# Tuning an antibody Fv against a DUF4242 protein

The target is a bacterial DUF4242 domain-containing protein, possibly a single domain of it.

Target sequence: MKRMKNFMVVHKDPKVSWDKVEENWSKMVDLEPATWLRTYYNVDQKIRFCLWLAPNEEALKKIFADFHIAWESILEVEETIPDIWAKKYPSKRCSLR

The site spans a helix rich in acidic and hydrophobic side chains, along with neighbouring loops and strands. The binder is an antibody Fv.

Starting design: VH: QVQLVQSGSELKKPGASVKVSCKASGYNVRVGVINWVRQAPGQGLEWMGWINRETGKPTYAQGFTGRFVFSLDTSVSTAYLQISSLKAEDTAVYYCARSKVFQRRSGYTAAGRMVWGQGTTVTVSS VL: DIQMTQSPSTLSASVGDRVTITCRASQSIRSYLAWYQQKPGKAPKLLIYKADTLNSGVPSRFSGSGSGTEFTLTISSLQPDDFATYYCQQGYNVPFTFGQGTKLEIK

Predicted starting complex, target first:
């Protein structure tokens, strides 16, 4: 019933350091129910993509406001992995690629 | 709230194997790593390594890269420690403990609240 | 590997005393330090994490301080329930090493 959802949060902060990212993680690590899972960082464009589990977007907005963290967008996402598709659809038509 | 329940005590002979289980319960139990910690009789706490619950990838401390195997069964939210070719020196209490970690470029940080299992005594004697 | 050295190894004290236990890291661990209490036959109990954050349900007479390489656990007024062995553990990098322990005994 109370389902956690995946959110991709985009941050564009050209001055952020890995030390600052780790500091923010250490301050937020015990948050519940929301959980920061991982970050993907584009070095050239200075864009972070942070994957979160959260019940809704409003929970994330409150966290970022409380910790004074700016964000560009918060998008609900679903994750798929090619290996999962191969296991779920073992039929020969998908396999012939 | 996360809880970790370990399997019962084991009495083994040298050369045998043992498999200790650590079952996680509670909401969001799949997040983080399961650490394994050894405490020999009258001794301090020794970090053996961990298994990442998301990837299933184990990391072993030096000295635990041989006869010690960490594994995971996500379908029942259970982590396992297997010790093969048991020696008398393996007599200890073995704890599992859940923590959250942050991967840095040069390592891993654990800062959050760690949750411990009750421990499993493994006794190895002839 | 980061070595954690506790002092003293054994501490004798009376109920009501202020007690301080020290933990030193061989290199900076920033604030990634936890304190545990352990009684015989029991799992370690988390007291303090992130150097100074009191775990839920732990009495306020316990406090932690320090950063970098030097850390202290303080019990402001020792109670009978506080006689135990105390361990520090660094969480800065693997292996997540423990101090050797401090046994707190009744005087």
């Amino acid at each position: 019933m109370k389902r956690m959802k995946n959110f991709m949060v985009v941050h564009k902060d050209p001055k952020v350091s890995w030390d600052k990212v780790e500091e923010n993680w250490s301050k937020m690590v015990d948050l519940e129910p929301a959980t920061w899972l991982r970050t993907y960082y584009n070095v050239d464009q200075k864009i972070r993509f942070c994957l979160w589990l959260a019940p809704n977007e409003e929970a994330l907005k409150k966290i970022f406001a409380d910790f004074h963290i700016a964000w560009e967008s918060i998008l609900e996402v679903e994750e798929t992995i090619p290996d999962i598709w191969a296991k779920k659809y073992p039929s020969k038509r998908c396999s012939l690629r | 709230q996360v809880q970790l329940v370990q399997s019962g005590s084991e009495l083994k002979k040298p050369g045998a194997s043992v498999k200790v289980s650590c079952k996680a319960s509670g909401y969001n139990v799949r997040v983080g790593v399961i650490n394994w910690v050894r405490q020999a009789p009258g001794q301090g706490l020794e970090w053996m390594g961990w298994i990442n619950r998301e990837t299933g990838k184990p990391t072993y401390a030096q000295g635990f890269t041989g006869r010690f195997v960490f594994s995971l069964d996500t379908s029942v939210s259970t982590a396992y420690l297997q010790i093969s070719s048991l020696k008398a020196e393996d007599t200890a209490v073995y704890y599992c403990a859940r923590s959250k970690v942050f991967q840095r470029r040069s390592g891993y940080t654990a800062a959050g609240r760690m949750v411990w299992g009750q421990g499993t005594t493994v006794t190895v004697s002839s | 590997d980061i070595q954690m050295t506790q002092s003293p190894s054994t501490l004798s004290a009376s109920v009501g005393d202020r007690v301080t236990i020290t933990c030193r890291a061989s290199q900076s661990i920033r604030s990634y330090l936890a304190w545990y209490q352990q009684k015989p036959g029991k799992a370690p109990k988390l007291l303090i994490y992130k150097a100074d954050t009191l775990n839920s349900g732990v009495p306020s007479r316990f406090s932690g301080s320090g950063s970098g390489t030097e850390f202290t656990l303080t019990i402001s007024s020792l109670q009978p329930d506080d006689f135990a062995t105390y361990y520090c553990q660094q969480g800065y990098n693997v292996p997540f090493t423990f101090g050797q322990g401090t046994k707190l005994e009744i005087k």

Binder residues carry HC (heavy chain) or LC (light chain), and residues without a prefix are the target's. Numbering is sequential along each chain, not by an antibody scheme. All structures and binding changes here are computed, not measured. Each round mutates the template, meaning the best design so far.

## Round 1

The mutations are HC V101→N, LC Y32→E and LC K50→H. HC V101 grazes W25, LC Y32 hydrogen-bonds to E22 and lies against E22 and S26, and LC K50 hydrogen-bonds to the S26 backbone. Is the variant predicted to at least match the starting design?

Result: Yes, it far surpasses it and becomes the template. The pose shifts. LC H50 keeps the backbone bond, rests against S26, K27 and D30, and hydrogen-bonds to D30. LC E32 hydrogen-bonds to S26, and HC N101 grazes V29.

Elsewhere, HC N28 bonds to T35, HC K100 bonds to the L31 backbone, and HC R98 forms a salt bridge with target E32. HC F102 leaves V21 and E22, and HC A111 leaves W25. The richer polar network probably helps, but no single mutation can be credited.

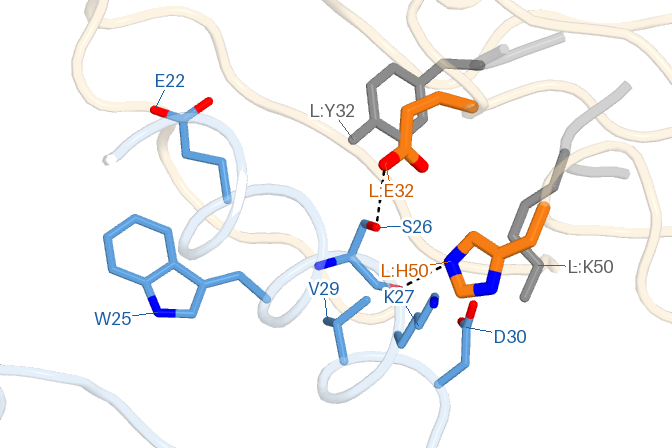
LC K50→H and LC Y32→E near target E22, S26, K27 and D30, with old side chains gray, new ones orange and target residues blue. Here and below, any dashes link polar atoms that lie close in one sampled model; some don't hold up in repeat predictions, and the text doesn't count them.

## Round 2

LC R30 forms salt bridges with D19 and E22, and framework residue LC Y49 leans on D30. Are LC R30→L and LC Y49→L together a predicted gain, loss or wash?

Result: A loss. LC L30 has no stable contact and LC L49 only brushes D30, although HC K100 gains a salt bridge with target E32. Removing a positive charge beside acidic residues is a plausible cause, but either mutation could contribute.

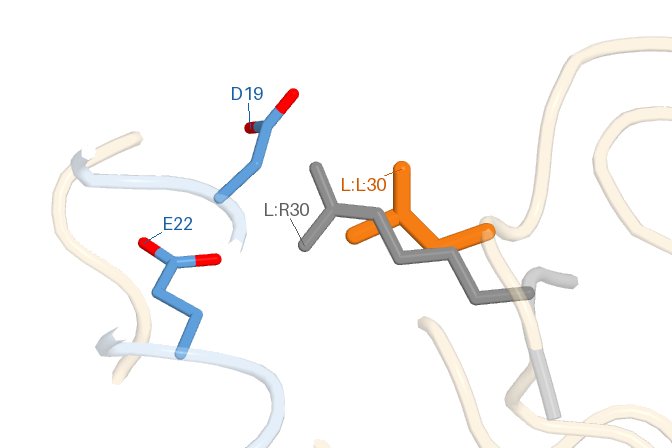
LC R30→L with target D19 and E22.

## Round 3

HC Q103, in CDR-H3, makes only glancing contact with W25. Does HC Q103→F impair binding?

Result: Yes, predicted binding is severely impaired. The phenylalanine finds no lasting partner, and HC K100 loses its hydrogen bond to the V29 backbone. The ring may disturb the loop, but the contacts do not explain so large a drop.

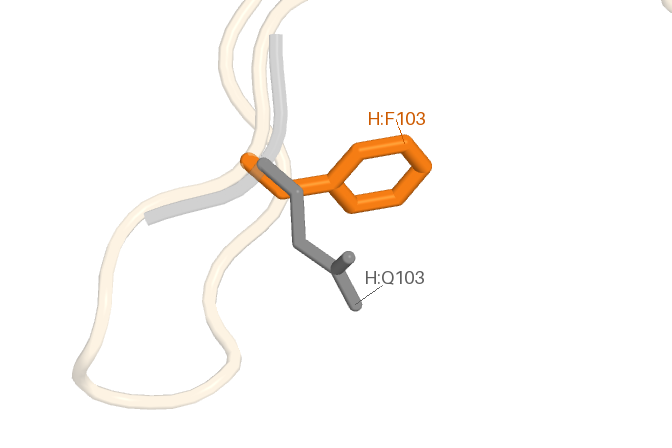
HC Q103→F, with no target residue close enough to draw.

## Round 4

Neither HC R53 in CDR-H2 nor HC T109 in CDR-H3 holds a consistent target contact in the template. What is the expected outcome of HC R53→L with HC T109→V?

Result: Probably improved binding, and both mutations join the template. Neither new side chain engages the target, so the contacts offer no explanation. An indirect effect on loop shape is possible.

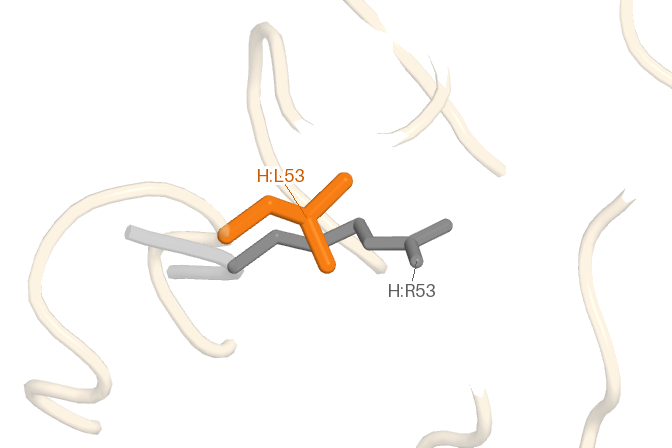
HC R53→L, with no target residue near enough to show.

## Round 5

HC K100, in CDR-H3, lies against V29 and hydrogen-bonds to the backbones of V29 and L31. If we make HC K100→S, do we lose affinity?

Result: Yes, predicted affinity falls. Serine still touches V29 but loses the backbone bonds. The HC N28 bond to the P33 backbone and the HC R98 salt bridge also go. Lysine's length probably lets it reach carbonyls that serine cannot.

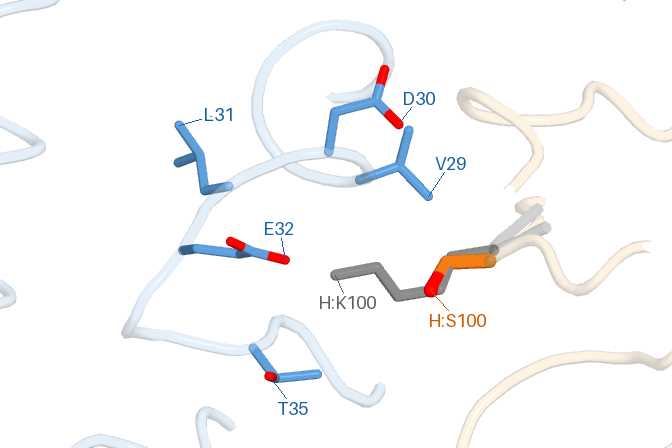
HC K100→S with target V29, D30, L31, E32 and T35.

## Round 6

In the current template, LC R30 of CDR-L1 forms a salt bridge with D19. Were the binder to carry LC R30→W, how would it fare?

Result: Likely worse than the template. Tryptophan rests against D19 but cannot pair with its charge. Together with round 2, this suggests that the acidic patch prefers a positive partner to a hydrophobic one.

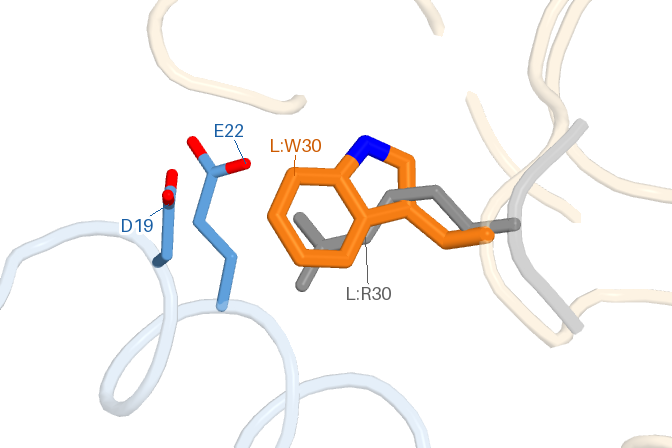
LC R30→W with target D19 and E22.

## Round 7

HC F102, in CDR-H3, nestles among W25, S26, V29 and W36. Is the HC F102→I variant at least as good as the template?

Result: No, it is predicted to fall far short. Isoleucine keeps W25, V29 and W36 but loses S26. HC R104 loses its salt bridge with E22, while HC K100 gains contact with T35. A smaller, branched side chain probably fills this tryptophan-lined patch less well than a flat ring.

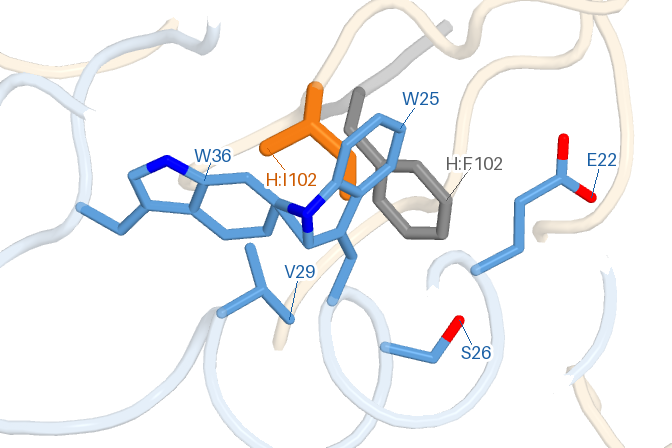
HC F102→I with target W25, S26, V29 and W36.

## Round 8

LC G91, in CDR-L3, has no persistent contact with the target. Is LC G91→Q a gain, a loss or a wash?

Result: A predicted gain, and it is carried into the template. Glutamine makes no stable target contact either, leaving the gain unexplained. It might stiffen its loop or support neighbouring ones.

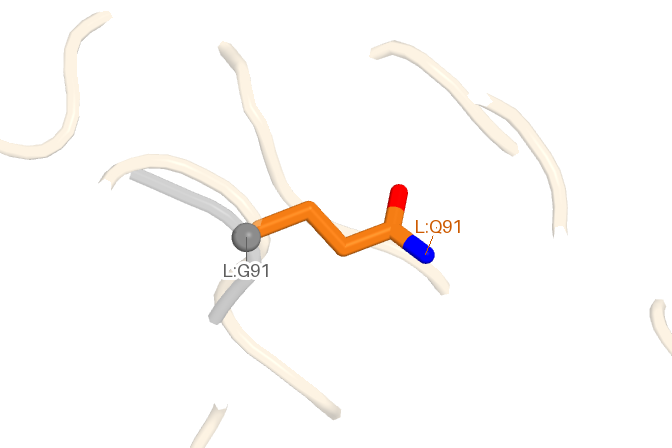
LC G91→Q, with no target residue close enough to draw.

## Round 9

HC F102 still sits against W25, S26, V29 and W36. Does HC F102→Y, which adds a hydroxyl, impair binding?

Result: Yes, modelled binding is impaired. Tyrosine keeps the same partners, HC K100 regains its V29 backbone bond, and LC H50 touches K27. However, HC N28 loses its bond to P33, HC V31 leaves T35, and the HC R98 salt bridge breaks. Accommodating the hydroxyl may nudge the heavy chain away from those residues.

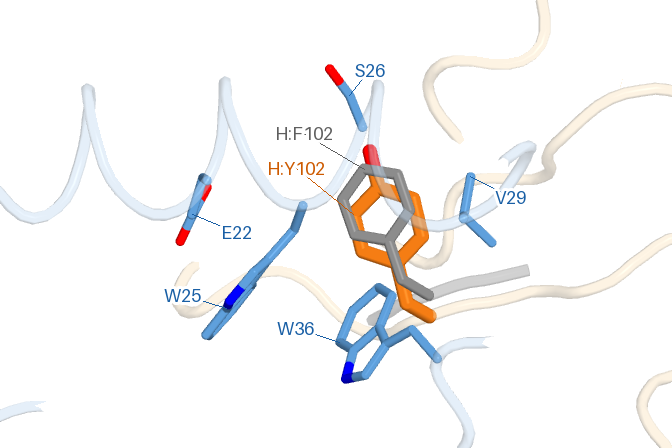
HC F102→Y with target W25, S26, V29 and W36.

## Round 10

HC F102 occupies the patch around W25, while HC R105, also in CDR-H3, lies against W18 and Y41 and hydrogen-bonds through its backbone to E22. What is the expected outcome of HC F102→W with HC R105→P?

Result: Probably diminished binding. Tryptophan keeps the old partners and adds E22. Proline touches E22, W25 and Y41 but loses W18 and the backbone bond. LC E32 and LC H50 trade hydrogen bonds to S26 for packing. Proline's lack of an amide hydrogen or tryptophan's bulk could be responsible.

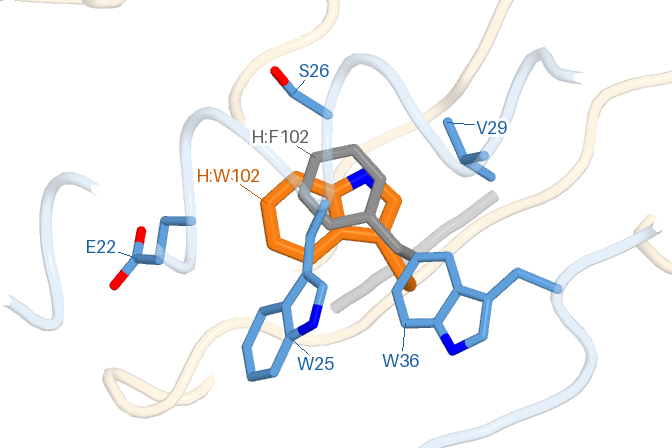
HC F102→W with target E22, W25, S26, V29 and W36.

## Round 11

HC K100 touches V29 and bonds to the L31 backbone, HC N101 skims V29, and HC F102 contacts W25, S26, V29 and W36. If we make HC K100→Q, HC N101→K and HC F102→T, do we lose affinity?

Result: Yes, predicted affinity falls sharply. The binder cannot be placed reliably on the target, so its new contacts are unknown. Losing both the lysine and the ring is a plausible cause, given rounds 5 and 7.

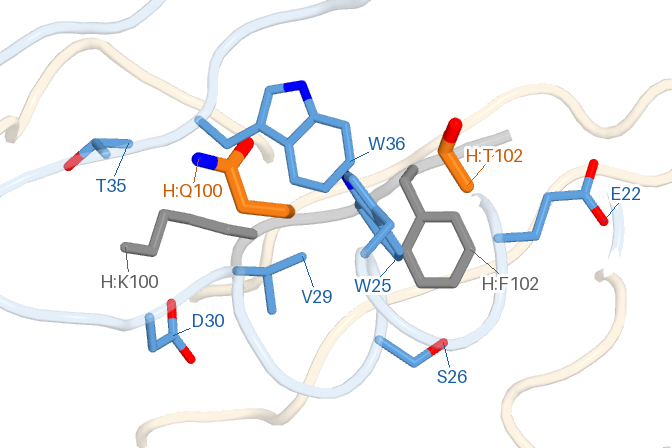
HC K100→Q and HC F102→T with target W25, S26, V29, D30 and W36.

## Round 12

HC N28 in CDR-H1 hydrogen-bonds to T35 and the P33 backbone, HC E54 in CDR-H2 forms a salt bridge with R38, and HC F102 fills the W25 patch. How would a binder carrying HC N28→Y, HC E54→A and HC F102→Y fare?

Result: Likely worse than the template. In a shifted pose, the HC Y28 backbone bonds to target S95, HC A54 grazes target Y89, and HC Y102 keeps the ring's partners. HC R105 gains V43, and LC H50 loses a bond to S26. The lost polar contacts may matter, though HC F102→Y is already unfavorable alone.

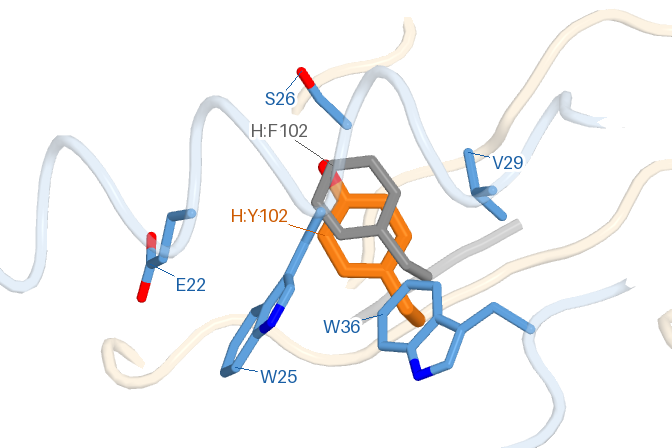
HC F102→Y with target E22, W25, S26, V29 and W36.

## Round 13

HC N101 brushes V29, and LC E32 hydrogen-bonds to S26. HC N101→V and LC E32→Y restore the starting residues. Does this variant at least equal the template?

Result: No, it is computed to fall far short. Valine still brushes V29, while tyrosine rests on S26 without bonding. LC H50 loses its bonds to D30 and the S26 backbone. At least one of the replaced residues therefore seems to matter, perhaps by helping position that histidine.

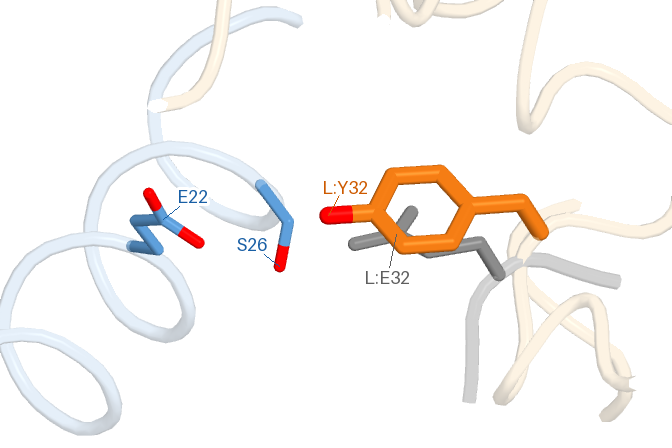
LC E32→Y with target E22 and S26.

## Round 14

HC Y27 in CDR-H1 grazes M1, HC F102 fills the W25 patch, and HC R105 contacts W18, Y41 and E22. Are HC Y27→L, HC F102→G and HC R105→K together a gain, loss or wash?

Result: A large predicted loss. Leucine meets P33, glycine merely skims V29, and lysine keeps W18 and the E22 bond but loses Y41. HC N28 and HC K100 gain hydrogen bonds, while HC R113 and LC H50 lose bonds at D30. Removing the ring probably costs most, though this round does not isolate it.

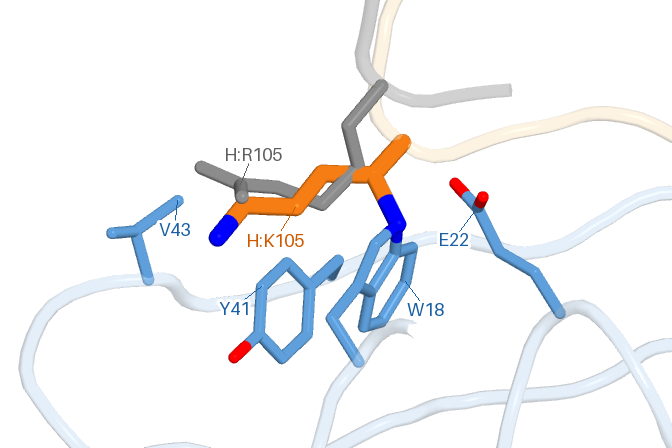
HC R105→K with target W18, E22, Y41 and V43.

## Round 15

In CDR-H3, HC R98 pairs with target E32, HC N101 grazes V29, and HC F102 sits in the W25 patch. Do HC R98→Q, HC N101→D and HC F102→W impair binding?

Result: Yes, predicted binding is greatly impaired. Glutamine loses the salt bridge, aspartate still grazes V29, and tryptophan adds contact with E22. HC N28 releases P33, HC V31 leaves T35, and LC H50 loses a bond to S26. A more negative loop probably suits this acidic site poorly, and the larger ring may add strain.

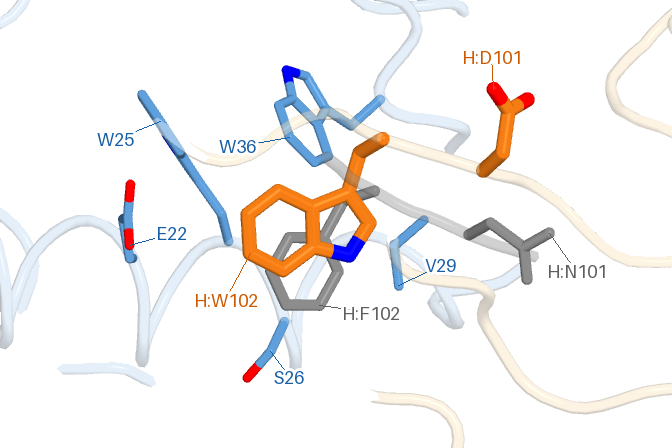
HC F102→W and HC N101→D with target E22, W25, S26, V29 and W36.

## Round 16

HC R104, in CDR-H3, lies against E22 and forms a salt bridge with it. What is the expected outcome of HC R104→W?

Result: Probably about unchanged binding, and the template stays. Tryptophan covers E22 and S26, HC R105 adds packing against E22 and W25, and LC H50 does so against S26. The extra packing seems to offset the lost salt bridge.

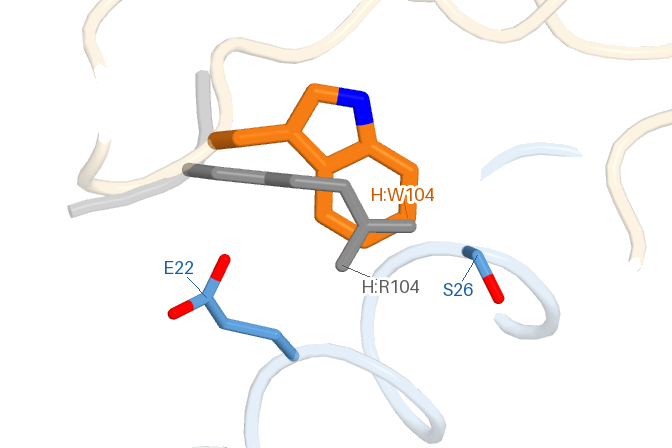
HC R104→W with target E22 and S26.

## Round 17

HC N28 bonds to P33 and T35, HC R105 contacts W18, Y41 and E22, and LC R30 pairs with D19 and E22. If we make HC N28→I, HC R105→Y and LC R30→N, do we lose affinity?

Result: Yes, computed affinity falls steeply. The pose shifts, and HC I28 and LC N30 hold no stable contacts. HC Y105 keeps Y41 and the E22 bond but loses W18, and LC H50 loses a bond to S26. Releasing polar anchors on both chains probably contributes.

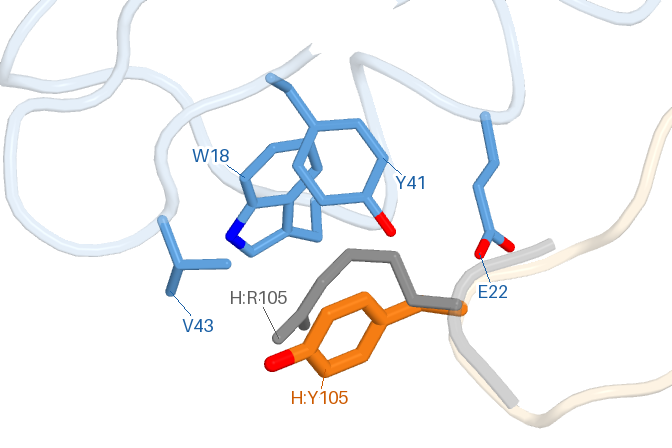
HC R105→Y with target W18, E22, Y41 and V43.

## Round 18

HC N28 bonds to T35 and the P33 backbone, while HC R105 rests on W18 and Y41 and bonds through its backbone to E22. How would a binder with HC N28→T and HC R105→V fare?

Result: Likely worse than the template. Valine keeps arginine's contacts and adds W25, and LC H50 gains K27. Threonine, however, has no lasting partner, and the HC R98 salt bridge disappears. This points to HC N28→T as the costlier mutation, without proving it.

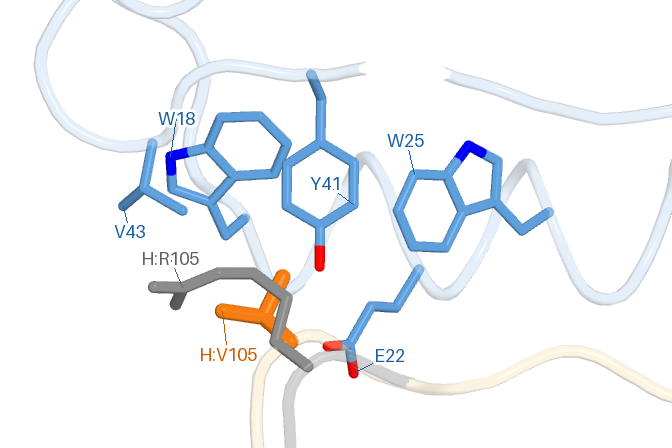
HC R105→V with target W18, E22, W25 and Y41.

## The final design

The best design is the template from round 8, carrying HC R53→L, HC V101→N, HC T109→V, LC Y32→E, LC K50→H and LC G91→Q. Its interface is modelled with confidence, and it is predicted to bind far better than the start.

Final design: VH: QVQLVQSGSELKKPGASVKVSCKASGYNVRVGVINWVRQAPGQGLEWMGWINLETGKPTYAQGFTGRFVFSLDTSVSTAYLQISSLKAEDTAVYYCARSKNFQRRSGYVAAGRMVWGQGTTVTVSS VL: DIQMTQSPSTLSASVGDRVTITCRASQSIRSELAWYQQKPGKAPKLLIYHADTLNSGVPSRFSGSGSGTEFTLTISSLQPDDFATYYCQQQYNVPFTFGQGTKLEIK

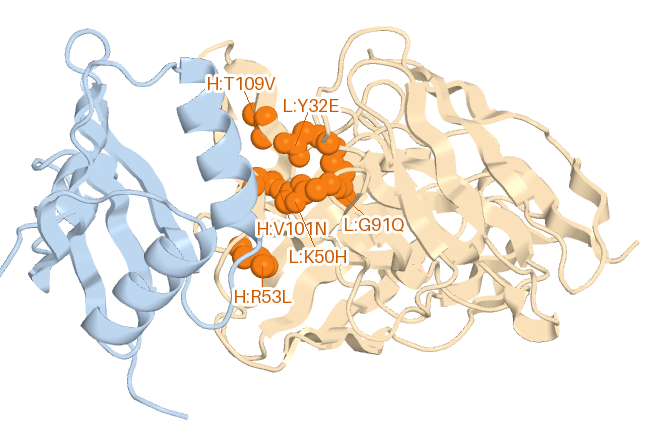
The final complex, with the target pale blue, the binder pale orange and side chains that differ from the start as orange spheres.

## What this target wants

The predictions favor phenylalanine at HC 102, set against W25, S26, V29 and W36. Isoleucine and tyrosine each do worse alone, as does every combination that replaces it.

Around that ring, they favor positive side chains facing the target's acids: LC R30 at D19 and E22, HC R98 at target E32, and HC R113 at D30. HC K100 supplies a long donor for the L31 backbone. The polar set of LC E32, LC H50 and HC N101 is favored as a group, with the light-chain pair bonding around S26 and D30. Toward the strands, the best design keeps HC N28 bonded to P33 and T35, HC V31 against T35 and L37, and HC E54 paired with R38. HC R105 spans W18 and Y41, though it is never mutated alone.

HC 104 accepts arginine or tryptophan, and positions with little or no target contact can still help or hurt. The predictions argue against shortening HC K100, making LC R30 hydrophobic, placing phenylalanine at HC 103, or replacing the ring at HC 102.